Target, an antibiotic biosynthesis monooxygenase from a Gammaproteobacteria bacterium: MPIDADEEYSNAAVPKPHFAVVLVPARSRSRFSASCVEIFDSALSAMNHADPSNRKFAARVSGPSKSSEGQSIFYLLEWLDESP

Starting antibody Fv: VH: EVQLVESGAEVKKPGASVKVSCKASGYTITDYVVHWVRQAPGQRLEWMGWIINKNGRAKYSQKFQDRVTITRDTSASTAYMELSSLRSEDTAIYYCARYRLATSSSGGGTPFGYQEYWGQGTLVTVSS VL: QSALTQPASVSGSPGQSITISCTGTSSTIGRYDEVSWFQQHPGKAPKLMLYDNNKPASGVSSRFSGSKSGNTASLTISGLQAEDEADYYCSSLDGDLEYVFGGGTKLTVL

A model of the two together, with the target as the first chain:
Amino acid sequence: MPIDADEEYSNAAVPKPHFAVVLVPARSRSRFSASCVEIFDSALSAMNHADPSNRKFAARVSGPSKSSEGQSIFYLLEWLDESP
Amino acid sequence: EVQLVESGAEVKKPGASVKVSCKASGYTITDYVVHWVRQAPGQRLEWMGWIINKNGRAKYSQKFQDRVTITRDTSASTAYMELSSLRSEDTAIYYCARYRLATSSSGGGTPFGYQEYWGQGTLVTVSS
Amino acid sequence: QSALTQPASVSGSPGQSITISCTGTSSTIGRYDEVSWFQQHPGKAPKLMLYDNNKPASGVSSRFSGSKSGNTASLTISGLQAEDEADYYCSSLDGDLEYVFGGGTKLTVL
Repeated sequence: MPIDADEEYSNAAVPKPHFAVVLVPARSRSRFSASCVEIFDSALSAMNHADPSNRKFAARVSGPSKSSEGQSIFYLLEWLDESP
Repeated sequence: EVQLVESGAEVKKPGASVKVSCKASGYTITDYVVHWVRQAPGQRLEWMGWIINKNGRAKYSQKFQDRVTITRDTSASTAYMELSSLRSEDTAIYYCARYRLATSSSGGGTPFGYQEYWGQGTLVTVSS
Repeated sequence: QSALTQPASVSGSPGQSITISCTGTSSTIGRYDEVSWFQQHPGKAPKLMLYDNNKPASGVSSRFSGSKSGNTASLTISGLQAEDEADYYCSSLDGDLEYVFGGGTKLTVL
């Protein structure tokens, strides 16, 4: 798994997989601000809350992590159903 | 009180179709996913598919995907499973089940009263 | 091939602990943390005991516990009681978002 935006894993908590709904504006990407990510406790609950017409997509994500600018972010692992 | 009430037992001939209903009460059905599971006499549980009640998106077991259709009517609070081209091997009890509470984990905690609810089962007998 | 592998039967005496295994693959048990365990008494619908590998469903005794290691999930029942005698099924969400059940394990309390 590439760590292309976060260069430090010292004593920070290890990022872990989560199921989520991710707000994805006009363009697809592989990392997202934590403010665009709503964590769910199951794959199907994330899919139940997805709303592709409003650019909200169910995903499996890894995080939280810190960017080089200190922003809390999540990385995409996979889209669960419809993708942006 | 949460309840899932299935339609009554059915006797069918080979080649026919059956449509089992699962009427929900006591909760907002668009907040949940419904699964269909069957069990032939003396056999293991078999997953048939799920439906997301909110948008009608369904997923089917590969074993049944050519013969099963799962739908819902949100205004009637009812999910449906239709199995076509019935064979004697399709004789089974067919269950609907409300799968886990659909909640955002950002709110924390297990909701009070969380559990999976099952219908009472619908016996479908396929015989000539 | 979708079924998860469980032993056909296990037995124990009242007060003992027993463990039921559920083995799949990296695309089933090993894919997500969504293993569930169901108890089924004769003539009854299944009852959810554990979800997400190890979380108890509402009202389920702490005598029921679960774990997962690699591609194998386990249900442990401690302090066996007569009413624990039932069939037990595991299930898992797989990488295609389909569910798969194990073949079931008959627990006998001697």

The site centered on a helix carrying L44, M47 and N48, together with the preceding strand and loop from E38 to S42. F19, R60, E78 and D81 flanked it. Binder residues carry H: or L: for the heavy or light chain, target residues have no prefix, and numbering is sequential along each chain. All structures and outcomes were computed, so every statement about binding is a prediction and not a measurement.

The first mutant's changes, H:I52P, H:N55L and H:R100F, seemed to hurt predicted binding badly. H:I52 in CDR-H2 had packed against M47 and N48, H:N55 had grazed M47, and H:R100 in CDR-H3 had rested on S42. The mutant could not be placed reliably on the target. Proline may have distorted CDR-H2, but no change was tested alone.

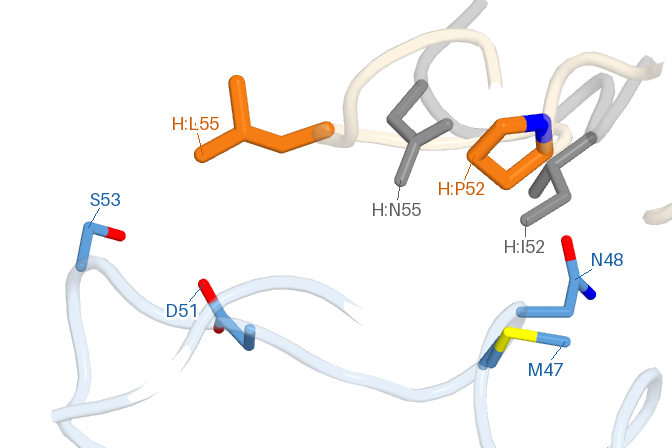
H:I52P and H:N55L near M47 and N48, with old side chains gray, new ones orange and target residues blue. Throughout, dashed lines are the polar contacts of just the one model drawn; the text follows the consensus of the predictions, so the two can differ.

The modeled interaction of the H:A102S, L:Y32F mutant lost strength against the baseline, still the starting design. The serine gained a hydrogen bond to S45. The phenylalanine in CDR-L1 still packed against F19 and R60 but lacked the hydroxyl that had bonded to E78. Packing of H:W50 on M47 and L:L97 on L80 also disappeared, and these losses together may have outweighed the gains.

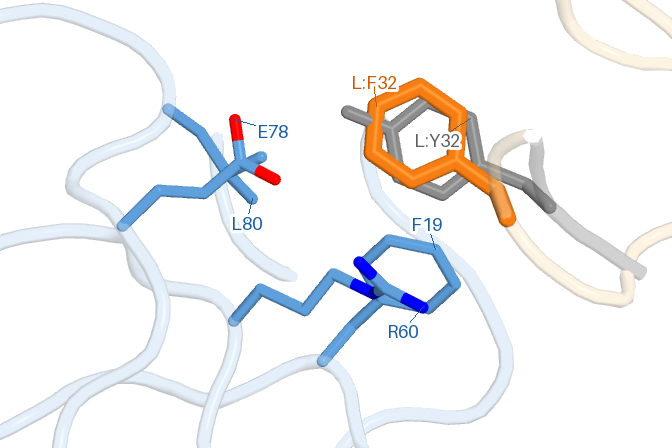
L:Y32F among F19, R60 and E78.

Next modeled were L:Y32Q and L:Y99R, which appeared to impair binding severely. The first tyrosine had contacted F19, R60 and E78, and the second, in CDR-L3, had covered L44. No dependable complex emerged, perhaps because two rings were removed and a charge was put beside a leucine.

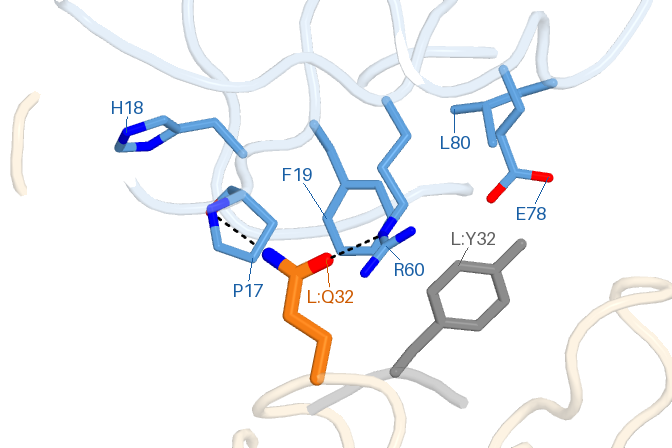
L:Y32Q with F19, R60 and E78.

The H:I52L and H:K54R changes seemed to help predicted binding. Leucine kept the packing on M47 and N48. Where lysine had only leaned on N48, arginine also reached H49 and bonded to N48 through its backbone. The backbones of H:T30 and H:N53 gained bonds to N48 too. A better fit around that amide, which can both donate and accept hydrogen bonds, probably offset the lost bonds from H:S104 to E38 and L:Y32 to E78. This mutant became the baseline.

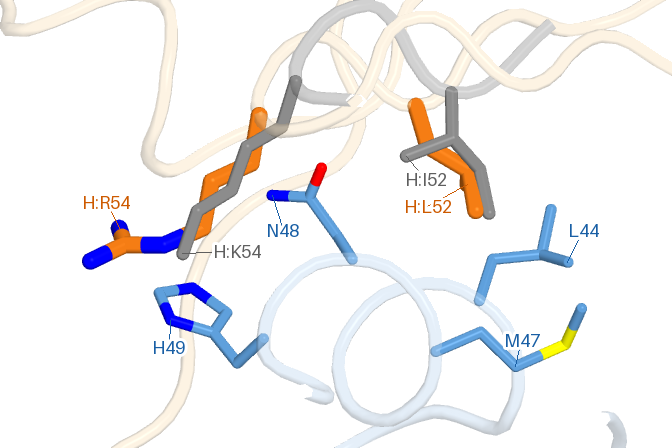
H:I52L and H:K54R beside M47, N48 and H49.

With H:R57I, H:S104D and L:L97G, the computed interaction lost much of its strength against the baseline. The old residues had supplied a salt bridge to D81, a backbone bond to I39 and packing on M47, respectively. The new placement was too uncertain to read, though losing the bridge and putting an acid near E38 were both plausible costs.

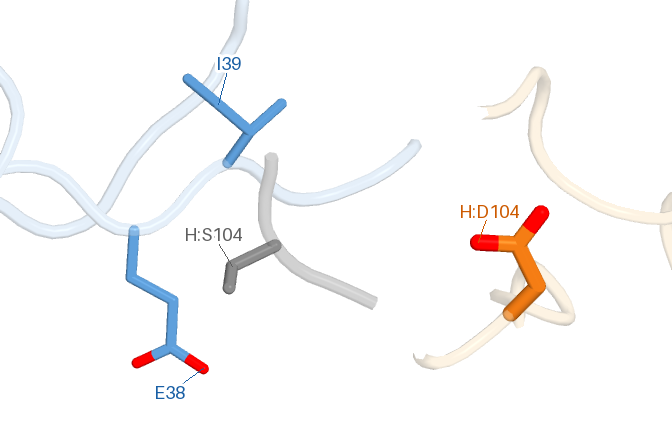
H:S104D near E38 and I39, laid onto the earlier design's pose.

Modeling H:S106Y with L:Y99L appeared to leave binding about the same. Serine had only brushed V37, whereas tyrosine lay against I39 and P64. The light-chain leucine gave up steady contact with L44, so a gain and a loss may have canceled. Neither change was kept.

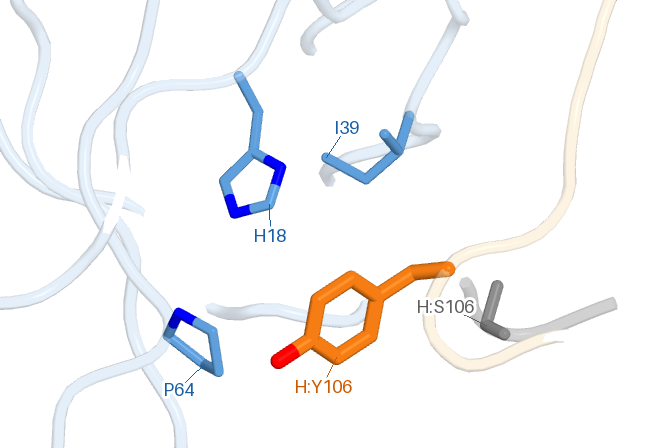
H:S106Y near I39 and P64, with the old binder laid onto the new pose.

The H:R57K, H:T103G and H:S105I changes seemed to help in the model. Lysine preserved the salt bridge to D81, and position 103 remained marginal to the interface. H:S105 had scarcely reached I39, but isoleucine paired backbones with it and packed along I39, F40 and D41. H:L101 also gained a backbone bond and packing to D41. The larger nonpolar side chain likely helped seat CDR-H3, although its effect was not isolated. All three changes entered the baseline.

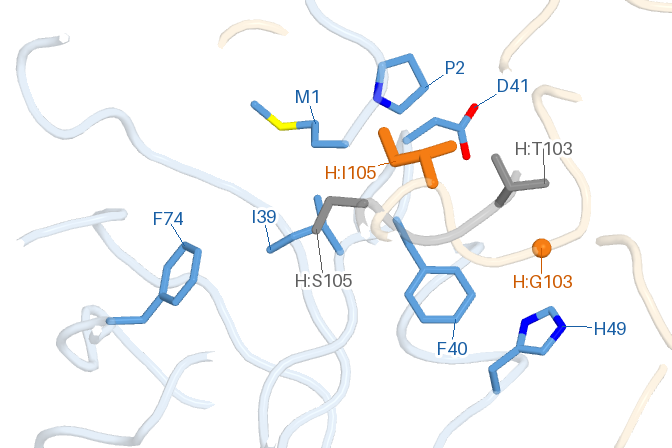
H:S105I and H:T103G with I39, F40, D41 and H49.

The H:S104P, H:G108R mutant roughly kept the baseline's predicted strength. In this baseline H:S104 hydrogen-bonded to E38 and the I39 backbone. Proline retained only the packing on E38 and F40, suggesting that those bonds were dispensable. Position 108 made no lasting contact before or after, and the baseline stood.

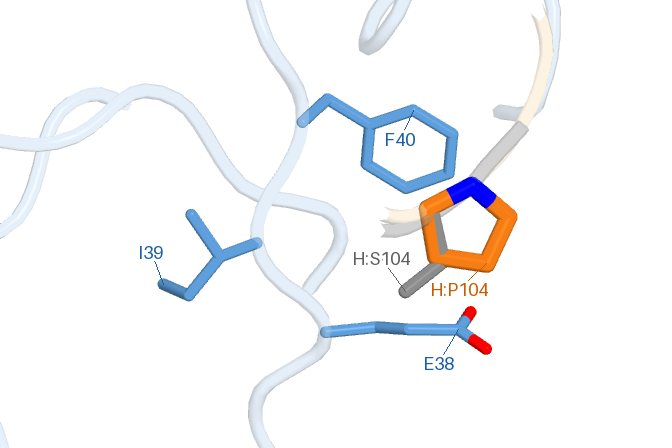
H:S104P beside E38, I39 and F40.

The next model carried H:L101I and L:E34Q, and binding appeared largely unaffected. Isoleucine kept the backbone bond to S45 but let go of D41. Glutamine stayed on F19, left S42, and bonded to the backbone of D41 instead of A43. This looked like an even exchange and was not carried forward.

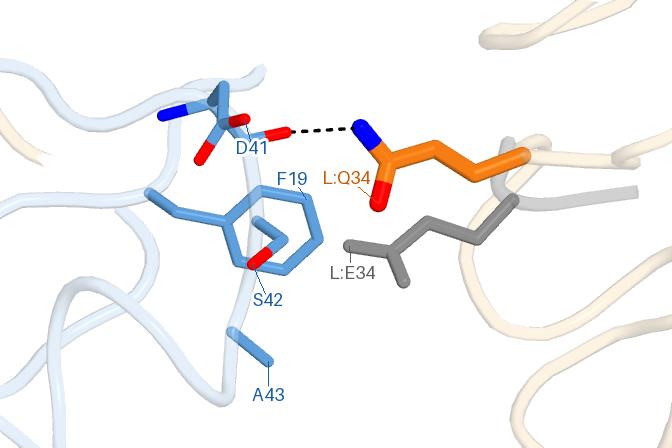
L:E34Q with F19, D41, S42 and A43.

The H:T30L, H:A102S and H:S104P changes seemed to do little to predicted binding. Position 30 lost its backbone bond to N48, position 102 traded a bond to H49 for bonds to D41 and S45, and proline again kept only its packing. H:R54 lost its side-chain bonds to N48 and H49, for which the new bonds may have compensated. The baseline was retained.

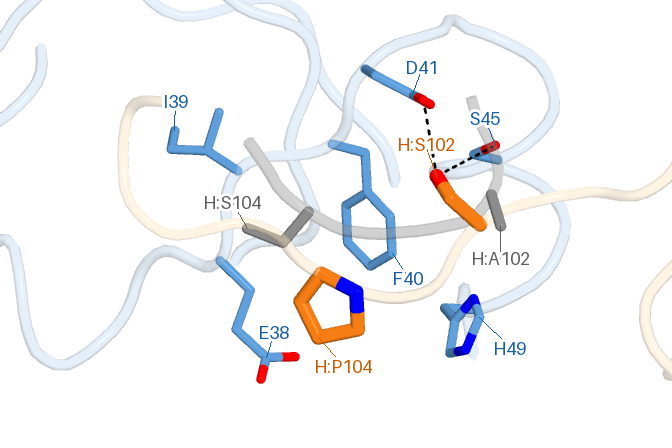
H:S104P and H:A102S near E38, F40, D41 and S45.

The computed interaction of the H:G108V, L:Y99H mutant stayed about level with the baseline. Valine, like glycine, found no stable partner, and histidine only skimmed L44 where tyrosine had packed. As with leucine earlier, looser contact here seemed tolerable. Neither change was adopted.

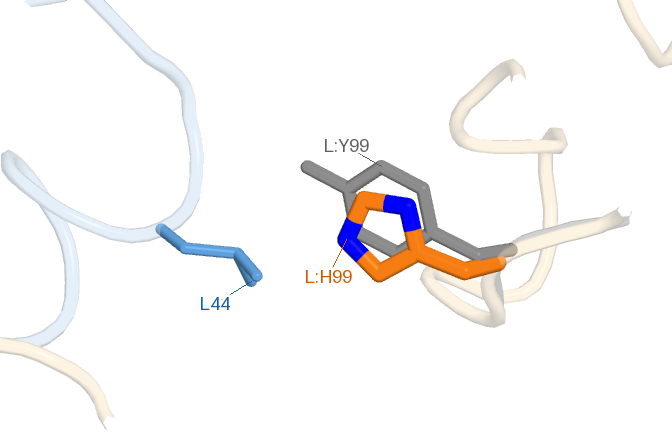
L:Y99H beside L44.

Modeled together, H:W50L, H:I105Y and H:G108I appeared to impair binding greatly. Tryptophan had spanned L44 and M47, while leucine reached only L44. Tyrosine held on to I39 but lost the isoleucine's packing on F40 and D41, and position 108 stayed out of contact. Thinner packing at two patches was the likely cause, and new contacts to M47 from H:N55 and H:K59 did not make up for it.

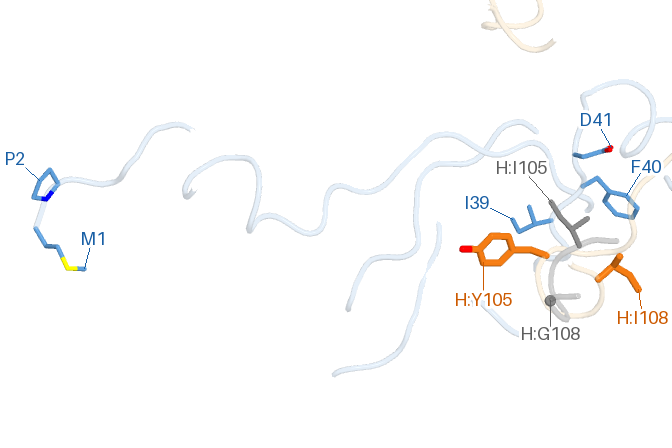
H:I105Y and H:G108I with I39, F40 and D41.

The H:L101M and H:I105V changes seemed to make no real difference in the model. Methionine reproduced the leucine's backbone bonds to D41 and S45 and its packing on D41. Valine, beta-branched like isoleucine, preserved the contacts from I39 to D41. The baseline stayed in place.

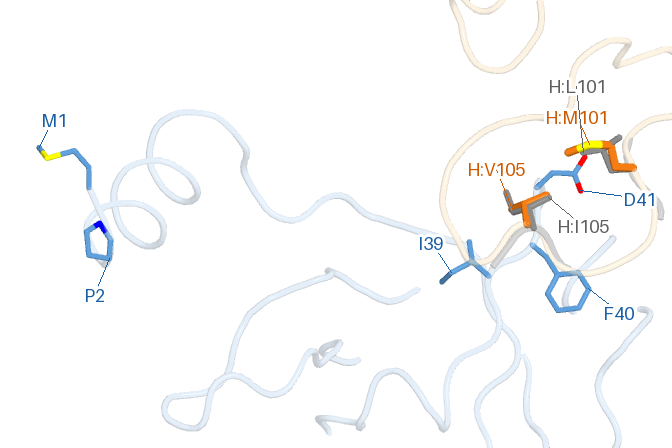
H:I105V and H:L101M near I39, F40 and D41.

The H:I105V, H:G108F mutant held about the same predicted strength as the baseline. Valine again matched the isoleucine's contacts, and even a large ring at position 108 did not engage the target steadily. These changes were not kept.

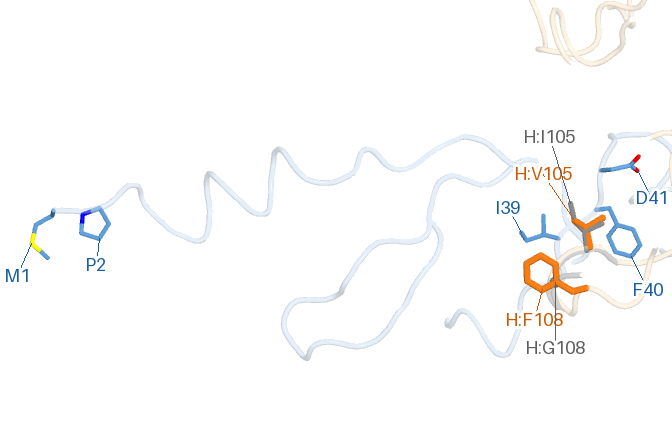
H:I105V and H:G108F with I39, F40 and D41.

When H:R54L and H:S104L were modeled, they appeared to impair binding. Both leucines kept the old packing but could not make the side-chain hydrogen bonds, to N48 and H49 from position 54 and to E38 and I39 from position 104. Those bonds had been lost before without a net cost, so they did not fully explain the result. Lost packing of H:L101 on D41 and H:I105 on I39 may have contributed.

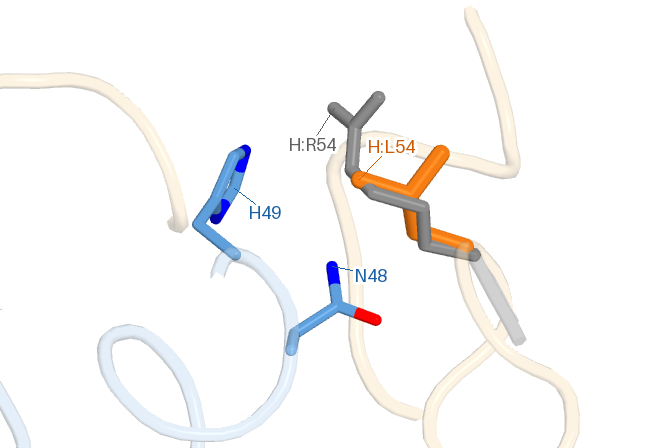
H:R54L beside N48 and H49.

The H:W50L, L:E34N and L:Y99M changes seemed to hurt predicted binding sharply. The two aromatics had covered L44, the tryptophan also M47, and the glutamate had contacted F19, S42 and A43. No trustworthy bound structure resulted. Both mutants containing H:W50L fared very poorly, which pointed to the tryptophan without proving its role.

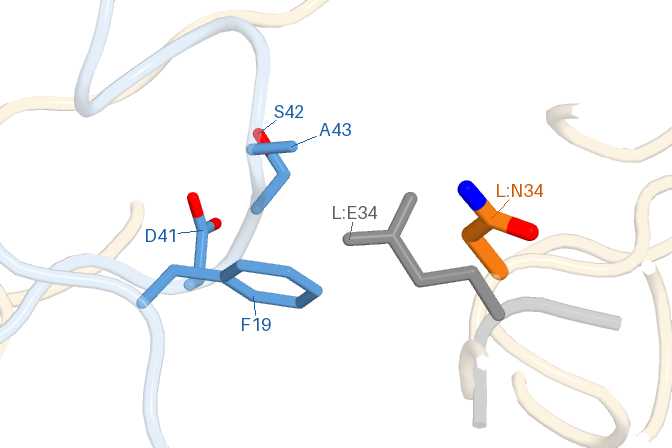
L:E34N with F19, S42 and A43.

The modeled interaction of the H:Y32A, H:S104R mutant roughly matched the baseline's. Heavy-chain position 32 only grazed N48 with either residue. Arginine kept the packing on E38 and F40 and replaced the serine's hydrogen bonds with a salt bridge to E38, perhaps balancing bonds lost at N48 and H49. The baseline was unchanged.

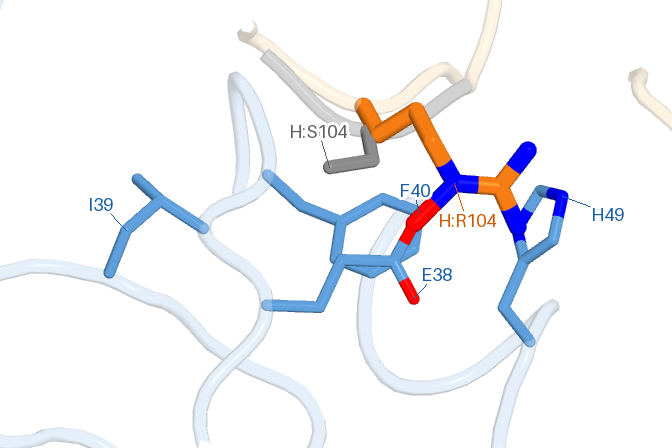
H:S104R near E38, I39 and F40.

The best predicted design overall carried H:I52L, H:K54R, H:R57K, H:T103G and H:S105I: VH: EVQLVESGAEVKKPGASVKVSCKASGYTITDYVVHWVRQAPGQRLEWMGWILNRNGKAKYSQKFQDRVTITRDTSASTAYMELSSLRSEDTAIYYCARYRLAGSISGGGTPFGYQEYWGQGTLVTVSS VL: QSALTQPASVSGSPGQSITISCTGTSSTIGRYDEVSWFQQHPGKAPKLMLYDNNKPASGVSSRFSGSKSGNTASLTISGLQAEDEADYYCSSLDGDLEYVFGGGTKLTVL

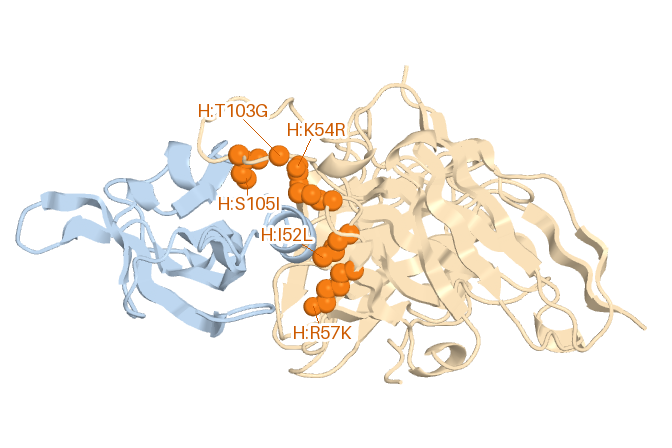
The final complex, with the target pale blue, the binder pale orange and side chains that differ from the start as orange spheres.

Against this target, the predictions favored nonpolar cover over L44 and M47, with a large aromatic at H:50 and leucine at H:52, and a cluster of backbone hydrogen bonds around N48, with arginine at H:54 reaching H49. Along I39 to D41, they favored backbone pairing and a beta-branched hydrophobic residue, isoleucine or valine, at H:105. At the edges, the best design kept a positive charge at H:57 for D81 and a tyrosine at L:32 for F19, R60 and E78.

H:108 offered no predicted gain, H:104 tolerated proline or arginine, and L:99 tolerated leucine or histidine. The changes to avoid, each seen only in combination, were shrinking H:W50, replacing L:Y32, putting proline at H:52, removing the basic side chains at H:54 or H:57, and placing an acid beside E38 or a charge against L44.